# Mutations in a minibinder against the UPF0102 protein ENX54_15575

The target is the UPF0102 protein ENX54_15575 from an Anaerolineae bacterium.

Target sequence: MADARHGLGNRGEALAADYLEKHGYTIRERNYRVPNLGEIDIVAEEAGCLVYVEVRTRRGRAYGTPEDSITVAKKLRLVQLAMSYRQEHADLPLPGDERIDVVAVELTPAGRVFRIEIIKNAIGV

Starting binder sequence: MEKEKLAKFLKSFYKALKEKFTKEELKEIVKFILENGPKFEDEEEFEEYNKHFLKLLLRFFRRPQ

The two are predicted to dock like this:
């Protein structure tokens, strides 16, 4: 029996990407990864801004979504990843403004979409 | 050498960092910069990179009210 990496996170990212496109975002890249540093779930553009998107997916008995805080370690990695992305694409006409958004994906226990929410400038709000 | 330069520009960011992070978290940030940042041979490159890193950290992670 294959327990492939088609887990909750991969499905949530696909749902988030589709939702973002329907809401005026243009997806530039998914799963931007830098070895030994980490990954940005989605890099997109919206309203002239380069947007780094963190996808949060929950399923089933989502009991008291704890908090909106991202750990210090994750914040530090996201900043480095954002700098790396711009450096790698320095020869492209990227927007000068940038931000981090969160997409919250909530699924029913059966795996159907219960709710998707885009939270702009979400980190630290 | 890098440690002393890090200390100098952290001083200029200290107020903003202290408003967003605890002392324990600030120690984690310093450790991250020294251990997980890119390697630089040039002191000016180290300083420029980390100034940019800290400015983005503060910009991206605005304080709640």
């Amino acid at each position: 029996m294959a327990d492939a990496r088609h887990g909750l996170g991969n499905r949530g990212e696909a749902l988030a990407a589709d939702y973002l496109e329907k809401h005026g975002y243009t997806i530039r890249e998914r799963n931007y990864r830098v070895p030994n540093l980490g990954e940005i779930d989605i890099v997109a553009e919206e309203a002239g801004c380069l947007v780094y998107v963190e996808v949060r997916t929950r399923r089933g008995r989502a009991y008291g979504t704890p908090e909106d805080s991202i750990t210090v370690a994750k914040k530090l990695r996201l900043v480095q990843l954002a700098m790396s992305y711009r450096q790698e694409h320095a020869d492209l006409p990227l927007p000068g403004d940038e931000r981090i958004d969160v997409v919250a994906v909530e699924l029913t226990p059966a795996g159907r979409v219960f709710r998707i929410e885009i939270i702009k400038n979400a980190i630290g709000v | 050498m890098e440690k002393e330069k890090l200390a100098k520009f952290l001083k200029s960011f200290y107020k903003a960092l202290k408003e967003k992070f605890t002392k324990e978290e600030l120690k984690e940030i310093v450790k991250f910069i020294l251990e997980n940042g890119p390697k630089f041979e040039d002191e000016e490159e180290f300083e420029e990179y980390n100034k940019h890193f800290l400015k983005l950290l503060l910009r991206f992670f605005r304080r709640p009210q």

All structures and binding changes described here are computational predictions rather than experimental observations.

## Round 1: R63P

Binder R63 lies in the loop after helix 3 and has no stable contact with the target. Replacing it with proline is predicted to impair binding, so the starting design remains the baseline. P63 reaches target I123 and some polar contacts appear elsewhere, but binder F53 loses target L76 and Q80, and binder E25 loses target V72. Proline restricts the backbone, which may shift helix 3 at the expense of its packing.

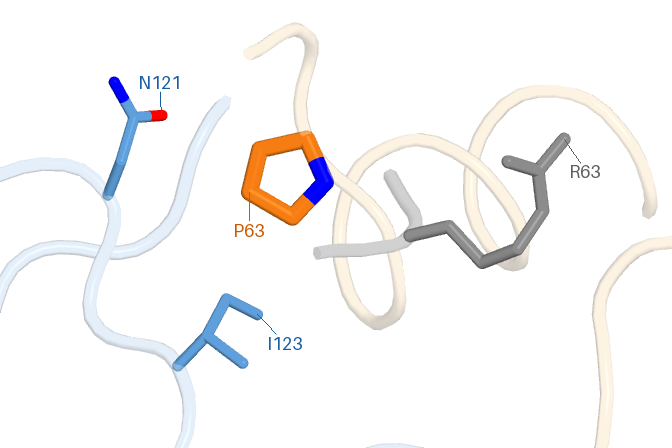
R63P near target N121 and I123, with the old binder laid onto the new pose, the old side chain gray, the new one orange and target residues blue. Here and below, any dashes link polar atoms that lie close in one sampled model; the description keeps to bonds found in a majority of the models.

## Round 2: L26A and R59K

L26, in binder helix 2, makes no lasting target contact, while R59, in helix 3, only grazes target E98. The pair of mutations scores above the baseline and is carried forward. A26 stays out of the interface, but K59 forms a salt bridge with target D97 and a hydrogen bond to the backbone of E98. Lysine may fit this acidic patch better than arginine, although its effect is not separated from that of L26A.

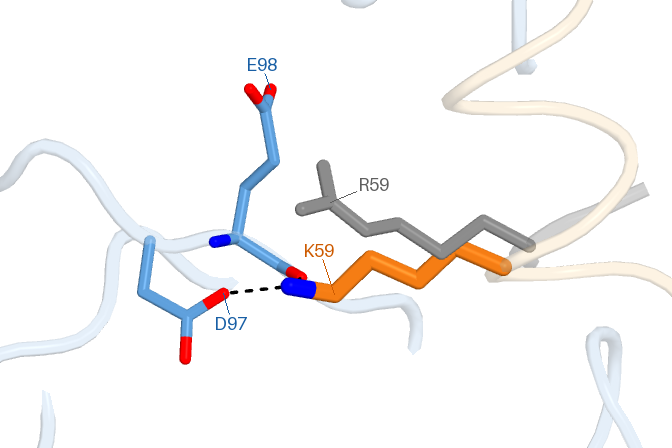
R59K beside target D97 and E98.

## Round 3: F32I

F32, in binder helix 2, rests against target L76, R77 and Q80. Isoleucine here is expected to reduce affinity and is not kept. I32 retains only L76, and binder N36 loses its backbone hydrogen bond to target Q80. The shorter, branched side chain probably cannot span the helical surface that the ring covers.

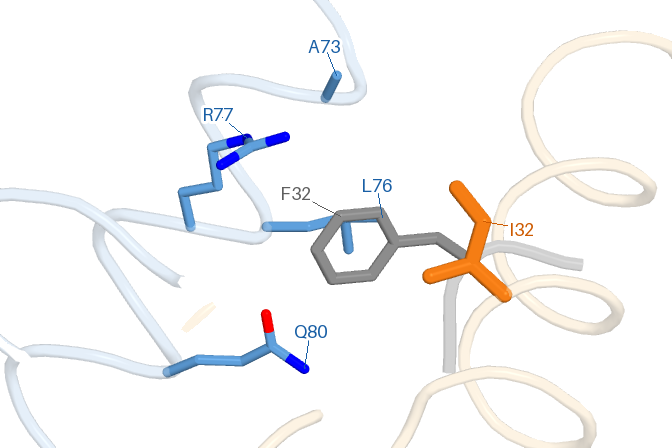
F32I with target A73, L76, R77 and Q80.

## Round 4: L57F and F61L

Both positions lie in binder helix 3, where L57 touches target L76 and F61 touches target K75. The combination is computed to be strongly unfavorable and is discarded. F57 contacts target L76 and V79, whereas L61 has no persistent partner. Crowding at 57 or lost reach at 61 could be responsible.

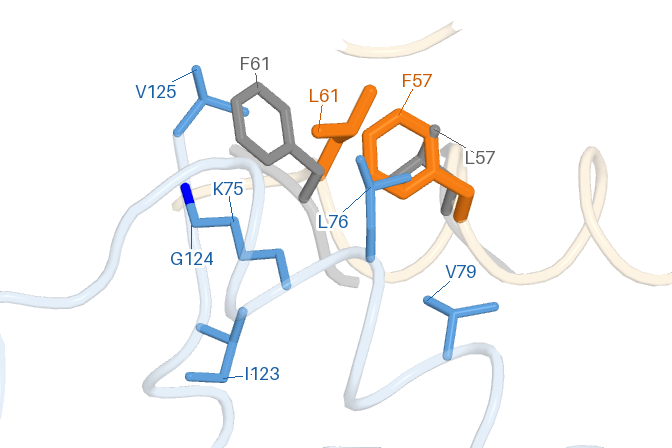
L57F and F61L with target K75, L76, V79 and I123 to V125.

## Round 5: L56N and F61M

In binder helix 3, L56 lies against target V79, M83 and E98, and F61 against target K75. These mutations together are predicted to improve binding, and both enter the baseline. N56 keeps only M83, while M61 settles on target I123 and V125. Binder F32 gains target A73, binder F60 gains target A82, and binder N36 trades its hydrogen bond to target Q80 for one to R77. Binder H52 loses target M83, and the salt bridge from binder K59 to target D97 disappears. Flexible methionine may suit the target's hydrophobic C-terminus, but neither mutation is tested alone.

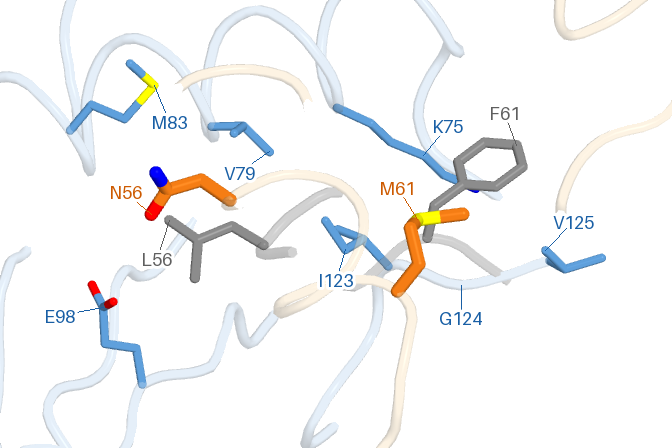
L56N and F61M with target K75, V79, M83, E98 and I123 to V125.

## Round 6: E28Y and Y49R

E28, in binder helix 2, contacts target V72, and Y49, in helix 3, contacts target M83. The double mutant scores far below the baseline and is dropped. Its position on the target is too uncertain for contacts to be assigned. Charged arginine may be a poor replacement for a ring beside methionine, but the added bulk at 28 could also be at fault.

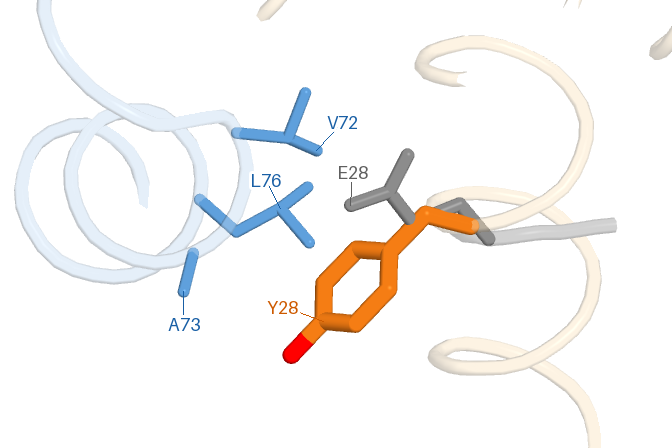
E28Y near target V72, A73 and L76.

## Round 7: R63F

In the current baseline, binder loop residue R63 leans on target N121. Phenylalanine in its place is expected to enhance affinity, and the variant becomes the baseline. F63 packs against target V125, while binder R62 gains a hydrogen bond to target N121. The ring plausibly extends the hydrophobic cover of the target's C-terminus, leaving the polar interaction to its neighbor.

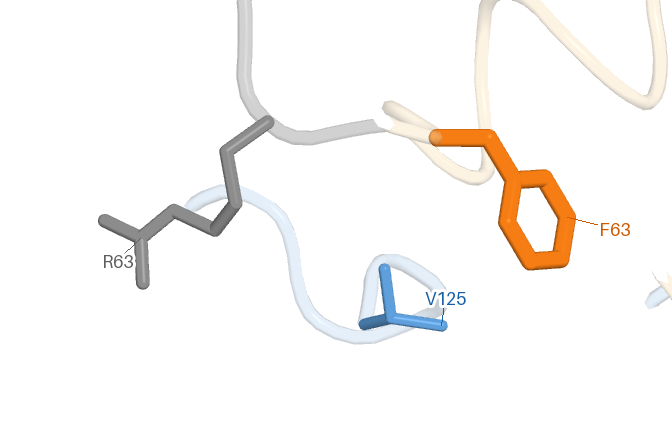
R63F beside target V125, with the old binder laid onto the new pose.

## Round 8: L57A

Binder L57 now sits against both L76 and V79 of the target helix. Shortening it to alanine is predicted to impair binding severely, and leucine is retained. A57 scarcely reaches either residue, and binder R62 loses its hydrogen bond to target N121. Binder M61 gains target K75 and L76, and binder K59 packs against target E98, but these contacts apparently cannot offset a gap in the hydrophobic center.

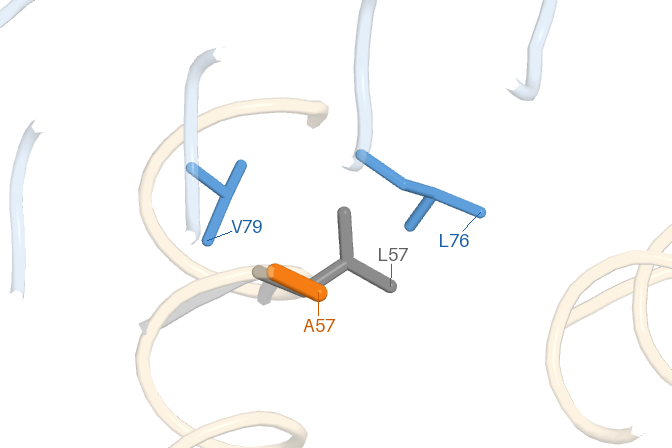
L57A opposite target L76 and V79.

## Round 9: K23E and L57A

Here the truncation of binder L57, the partner of target L76 and V79, is combined with a charge reversal at K23, a helix 2 residue outside the interface. The result is computed to be unfavorable, leaving the baseline unchanged. E23 finds no partner, A57 again only brushes the target, and binder R62 loses its bond to target N121. Binder F60 gains a backbone hydrogen bond with target G124. This might soften the loss relative to L57A alone, though the contacts show no direct role for E23.

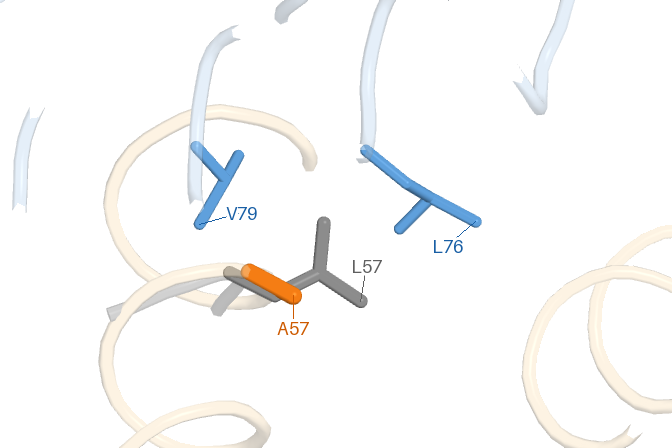
L57A, in the variant also carrying K23E, with target L76 and V79.

## Round 10: L34Y and F63P

L34, in binder helix 2, has no regular target contact, whereas F63 covers target V125. Mutating both is expected to reduce affinity, and neither change is adopted. Neither new residue engages the target. The baseline's backbone hydrogen bond between binder M61 and target V125 is lost, as is the bond from binder R62 to target N121. As in round 1, proline may distort the binder's tail, although L34Y could contribute.

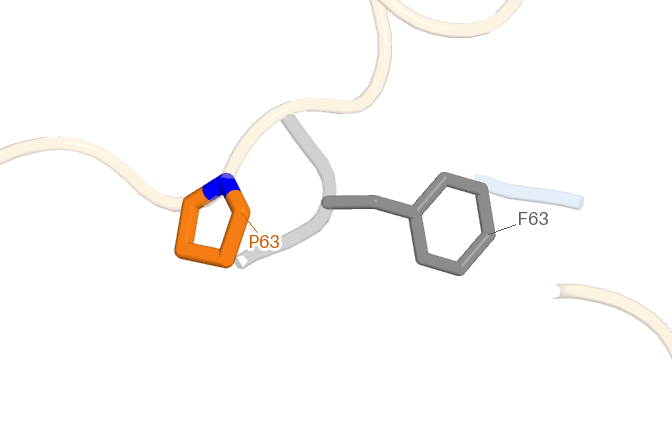
F63P, with the old binder laid onto the new pose and no target residue close enough to draw.

## Round 11: Y49T and F60L

In binder helix 3, Y49 touches target M83, while F60 nestles among target Y52, V79, A82, E98, R99, I100 and I123. This variant scores well below the baseline, a large loss, and is set aside. No reliable binding arrangement emerges. Leucine probably underfills the pocket between the target's helix and strands, but Y49 is also replaced, as in the similarly uncertain complex of round 6.

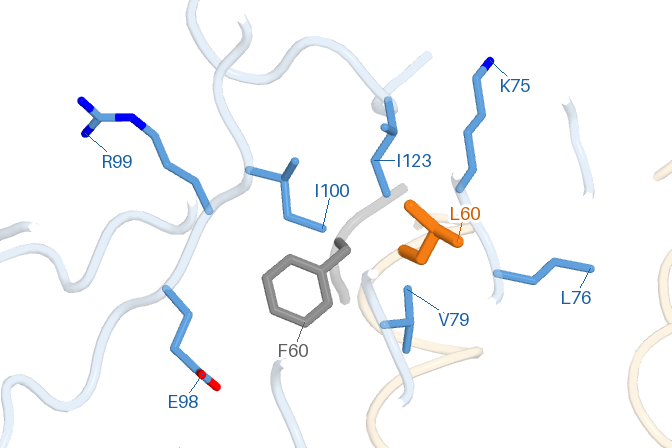
F60L with target K75, L76, V79, E98 to I100 and I123, the variant laid onto the earlier design's pose.

## Round 12: K31E

K31 lies in binder helix 2 without a steady target partner. Reversing its charge is predicted to leave binding essentially unchanged, and the baseline stands. E31 likewise stays clear of the target, which probably explains why either charge is tolerated.

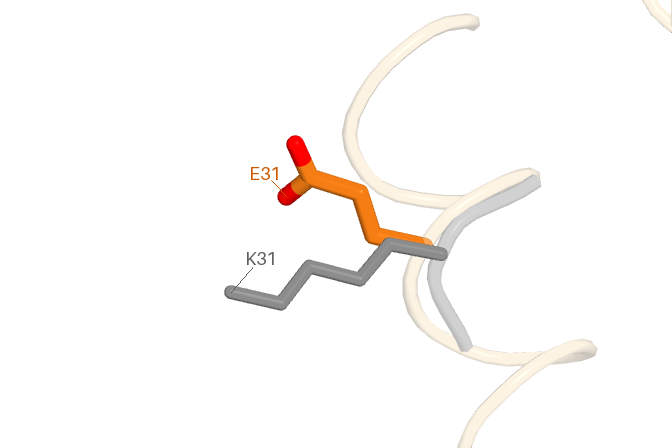
K31E, with no target residue near enough to draw.

## Round 13: H52E

H52, in binder helix 3, lies against target M83. The glutamate variant scores about level with the baseline and does not replace it. E52 preserves the M83 contact, and binder R62 gains a salt bridge with target D97 without evident net benefit. The contact at 52 seems not to require a ring.

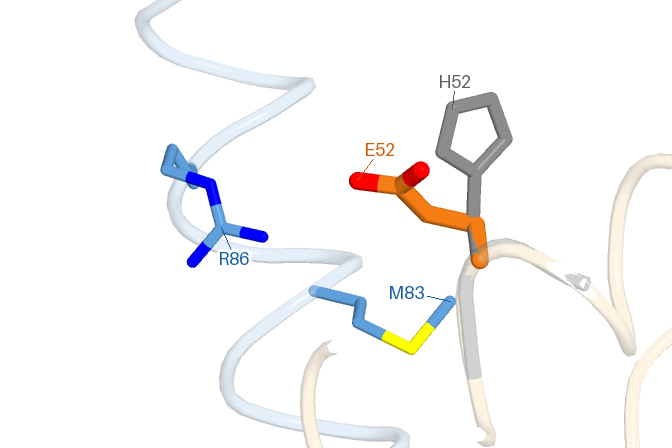
H52E beside target M83 and R86.

## Round 14: F32W and F53L

Binder F32 spans target A73, L76, R77 and Q80, and binder F53, in helix 3, spans target L76, V79, Q80 and M83. Changing both is computed to be unfavorable, so the phenylalanines stay. W32 loses Q80, while L53 keeps the same partners. Binder I29 gains target V72, but binder L57 loses target L76 and V79. The altered side-chain volumes may tilt the helices and loosen the central packing.

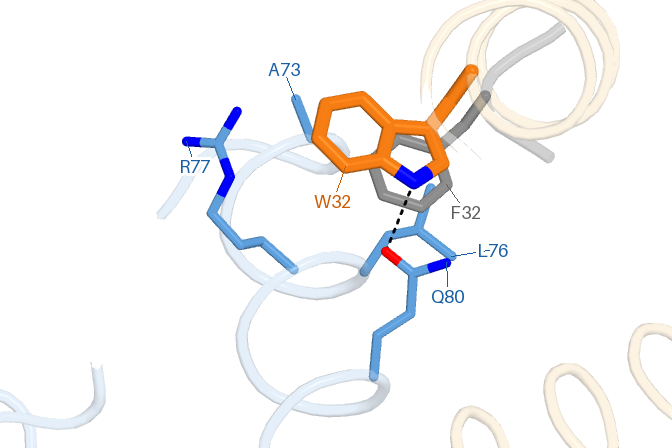
F32W with target A73, L76, R77 and Q80.

## Round 15: I29L and K59M

I29, in binder helix 2, contacts target L76. Binder K59 now forms a salt bridge with target E98 and a hydrogen bond to the backbone of target G96. The two mutations are expected to reduce affinity sharply and are rejected. L29 still meets L76, but M59 only skims E98, and binder M61 loses its backbone bond with target V125. Methionine lacks lysine's charged amino group, making the lost polar interactions a likely cause, though I29L cannot be excluded.

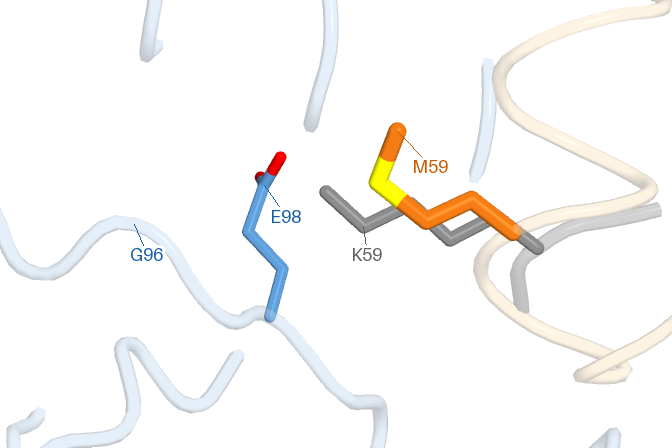
K59M near target G96 and E98.

## Round 16: L58M

L58 belongs to binder helix 3 but makes no sustained target contact. With methionine here, the design scores below the baseline, which is retained. M58 also stays off the target. Binder F21 gains target V125 and binder K59 packs against target E98, but the hydrogen bonds from binder M61 and R62 to target V125 and N121 disappear. The effect appears indirect, perhaps arising from altered packing within the binder.

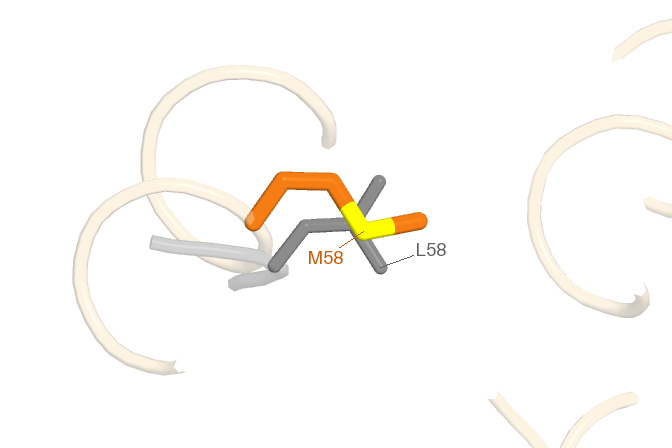
L58M, with no target residue within drawing range.

## Round 17: D42T and L57A

D42 occupies a binder loop outside the interface, while binder L57 contacts target L76 and V79. This pair is predicted to impair binding greatly and is not carried forward. T42 makes no stable contact, and A57 has only a marginal one with V79. Binder M61 gains target K75, and binder R62 again loses its bond to target N121. The resemblance to round 8 points to the missing leucine.

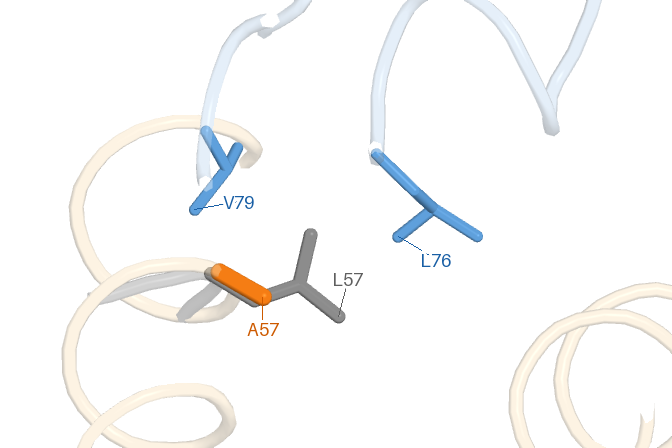
L57A, in the variant also carrying D42T, with target L76 and V79.

## The final design

The best design is the baseline established in round 7, carrying L26A, L56N, R59K, F61M and R63F. It scores far above the starting design, and its interface is predicted with confidence.

Final binder sequence: MEKEKLAKFLKSFYKALKEKFTKEEAKEIVKFILENGPKFEDEEEFEEYNKHFLKNLLKFMRFPQ

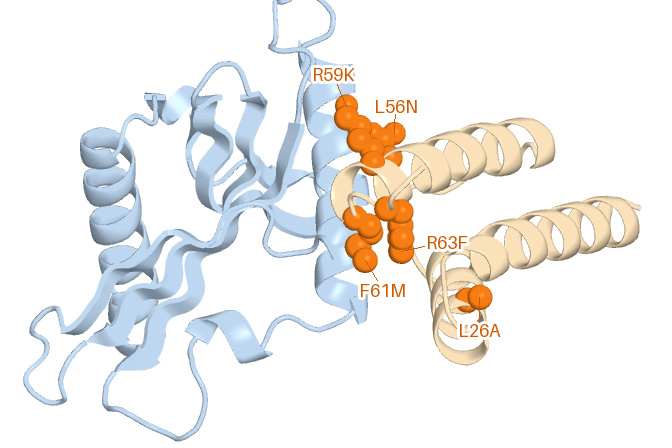
The final complex, with the target pale blue, the binder pale orange and side chains that differ from the start shown as orange spheres.

## What this target wants from a binder

The predictions favor close hydrophobic packing along the target helix bearing L76, V79, Q80 and M83, supplied by binder I29, F32, F53 and L57. The clearest evidence supports phenylalanine at 32 and leucine at 57, where smaller replacements score lower even on their own. Binder F60 fills the pocket beside target Y52, A82 and I100, and binder Y49 covers target M83. Both rings appear worth preserving, although they are changed only in double mutants.

Around this core, the predictions favor lysine at binder position 59, facing target G96 to E98, and phenylalanine at 63, against target V125. Binder M61 and R62 add hydrogen bonds to target V125 and N121. Asparagine is accommodated at binder position 56, and glutamate is tolerated at 31 and 52.

The changes to avoid, on these predictions, are shrinking the central hydrophobic side chains, placing proline at 63 and, less certainly, removing the positive charge at 59. Even binder L58, which does not touch the target, merits caution, since replacing it appears to disturb the hydrogen bonds nearby.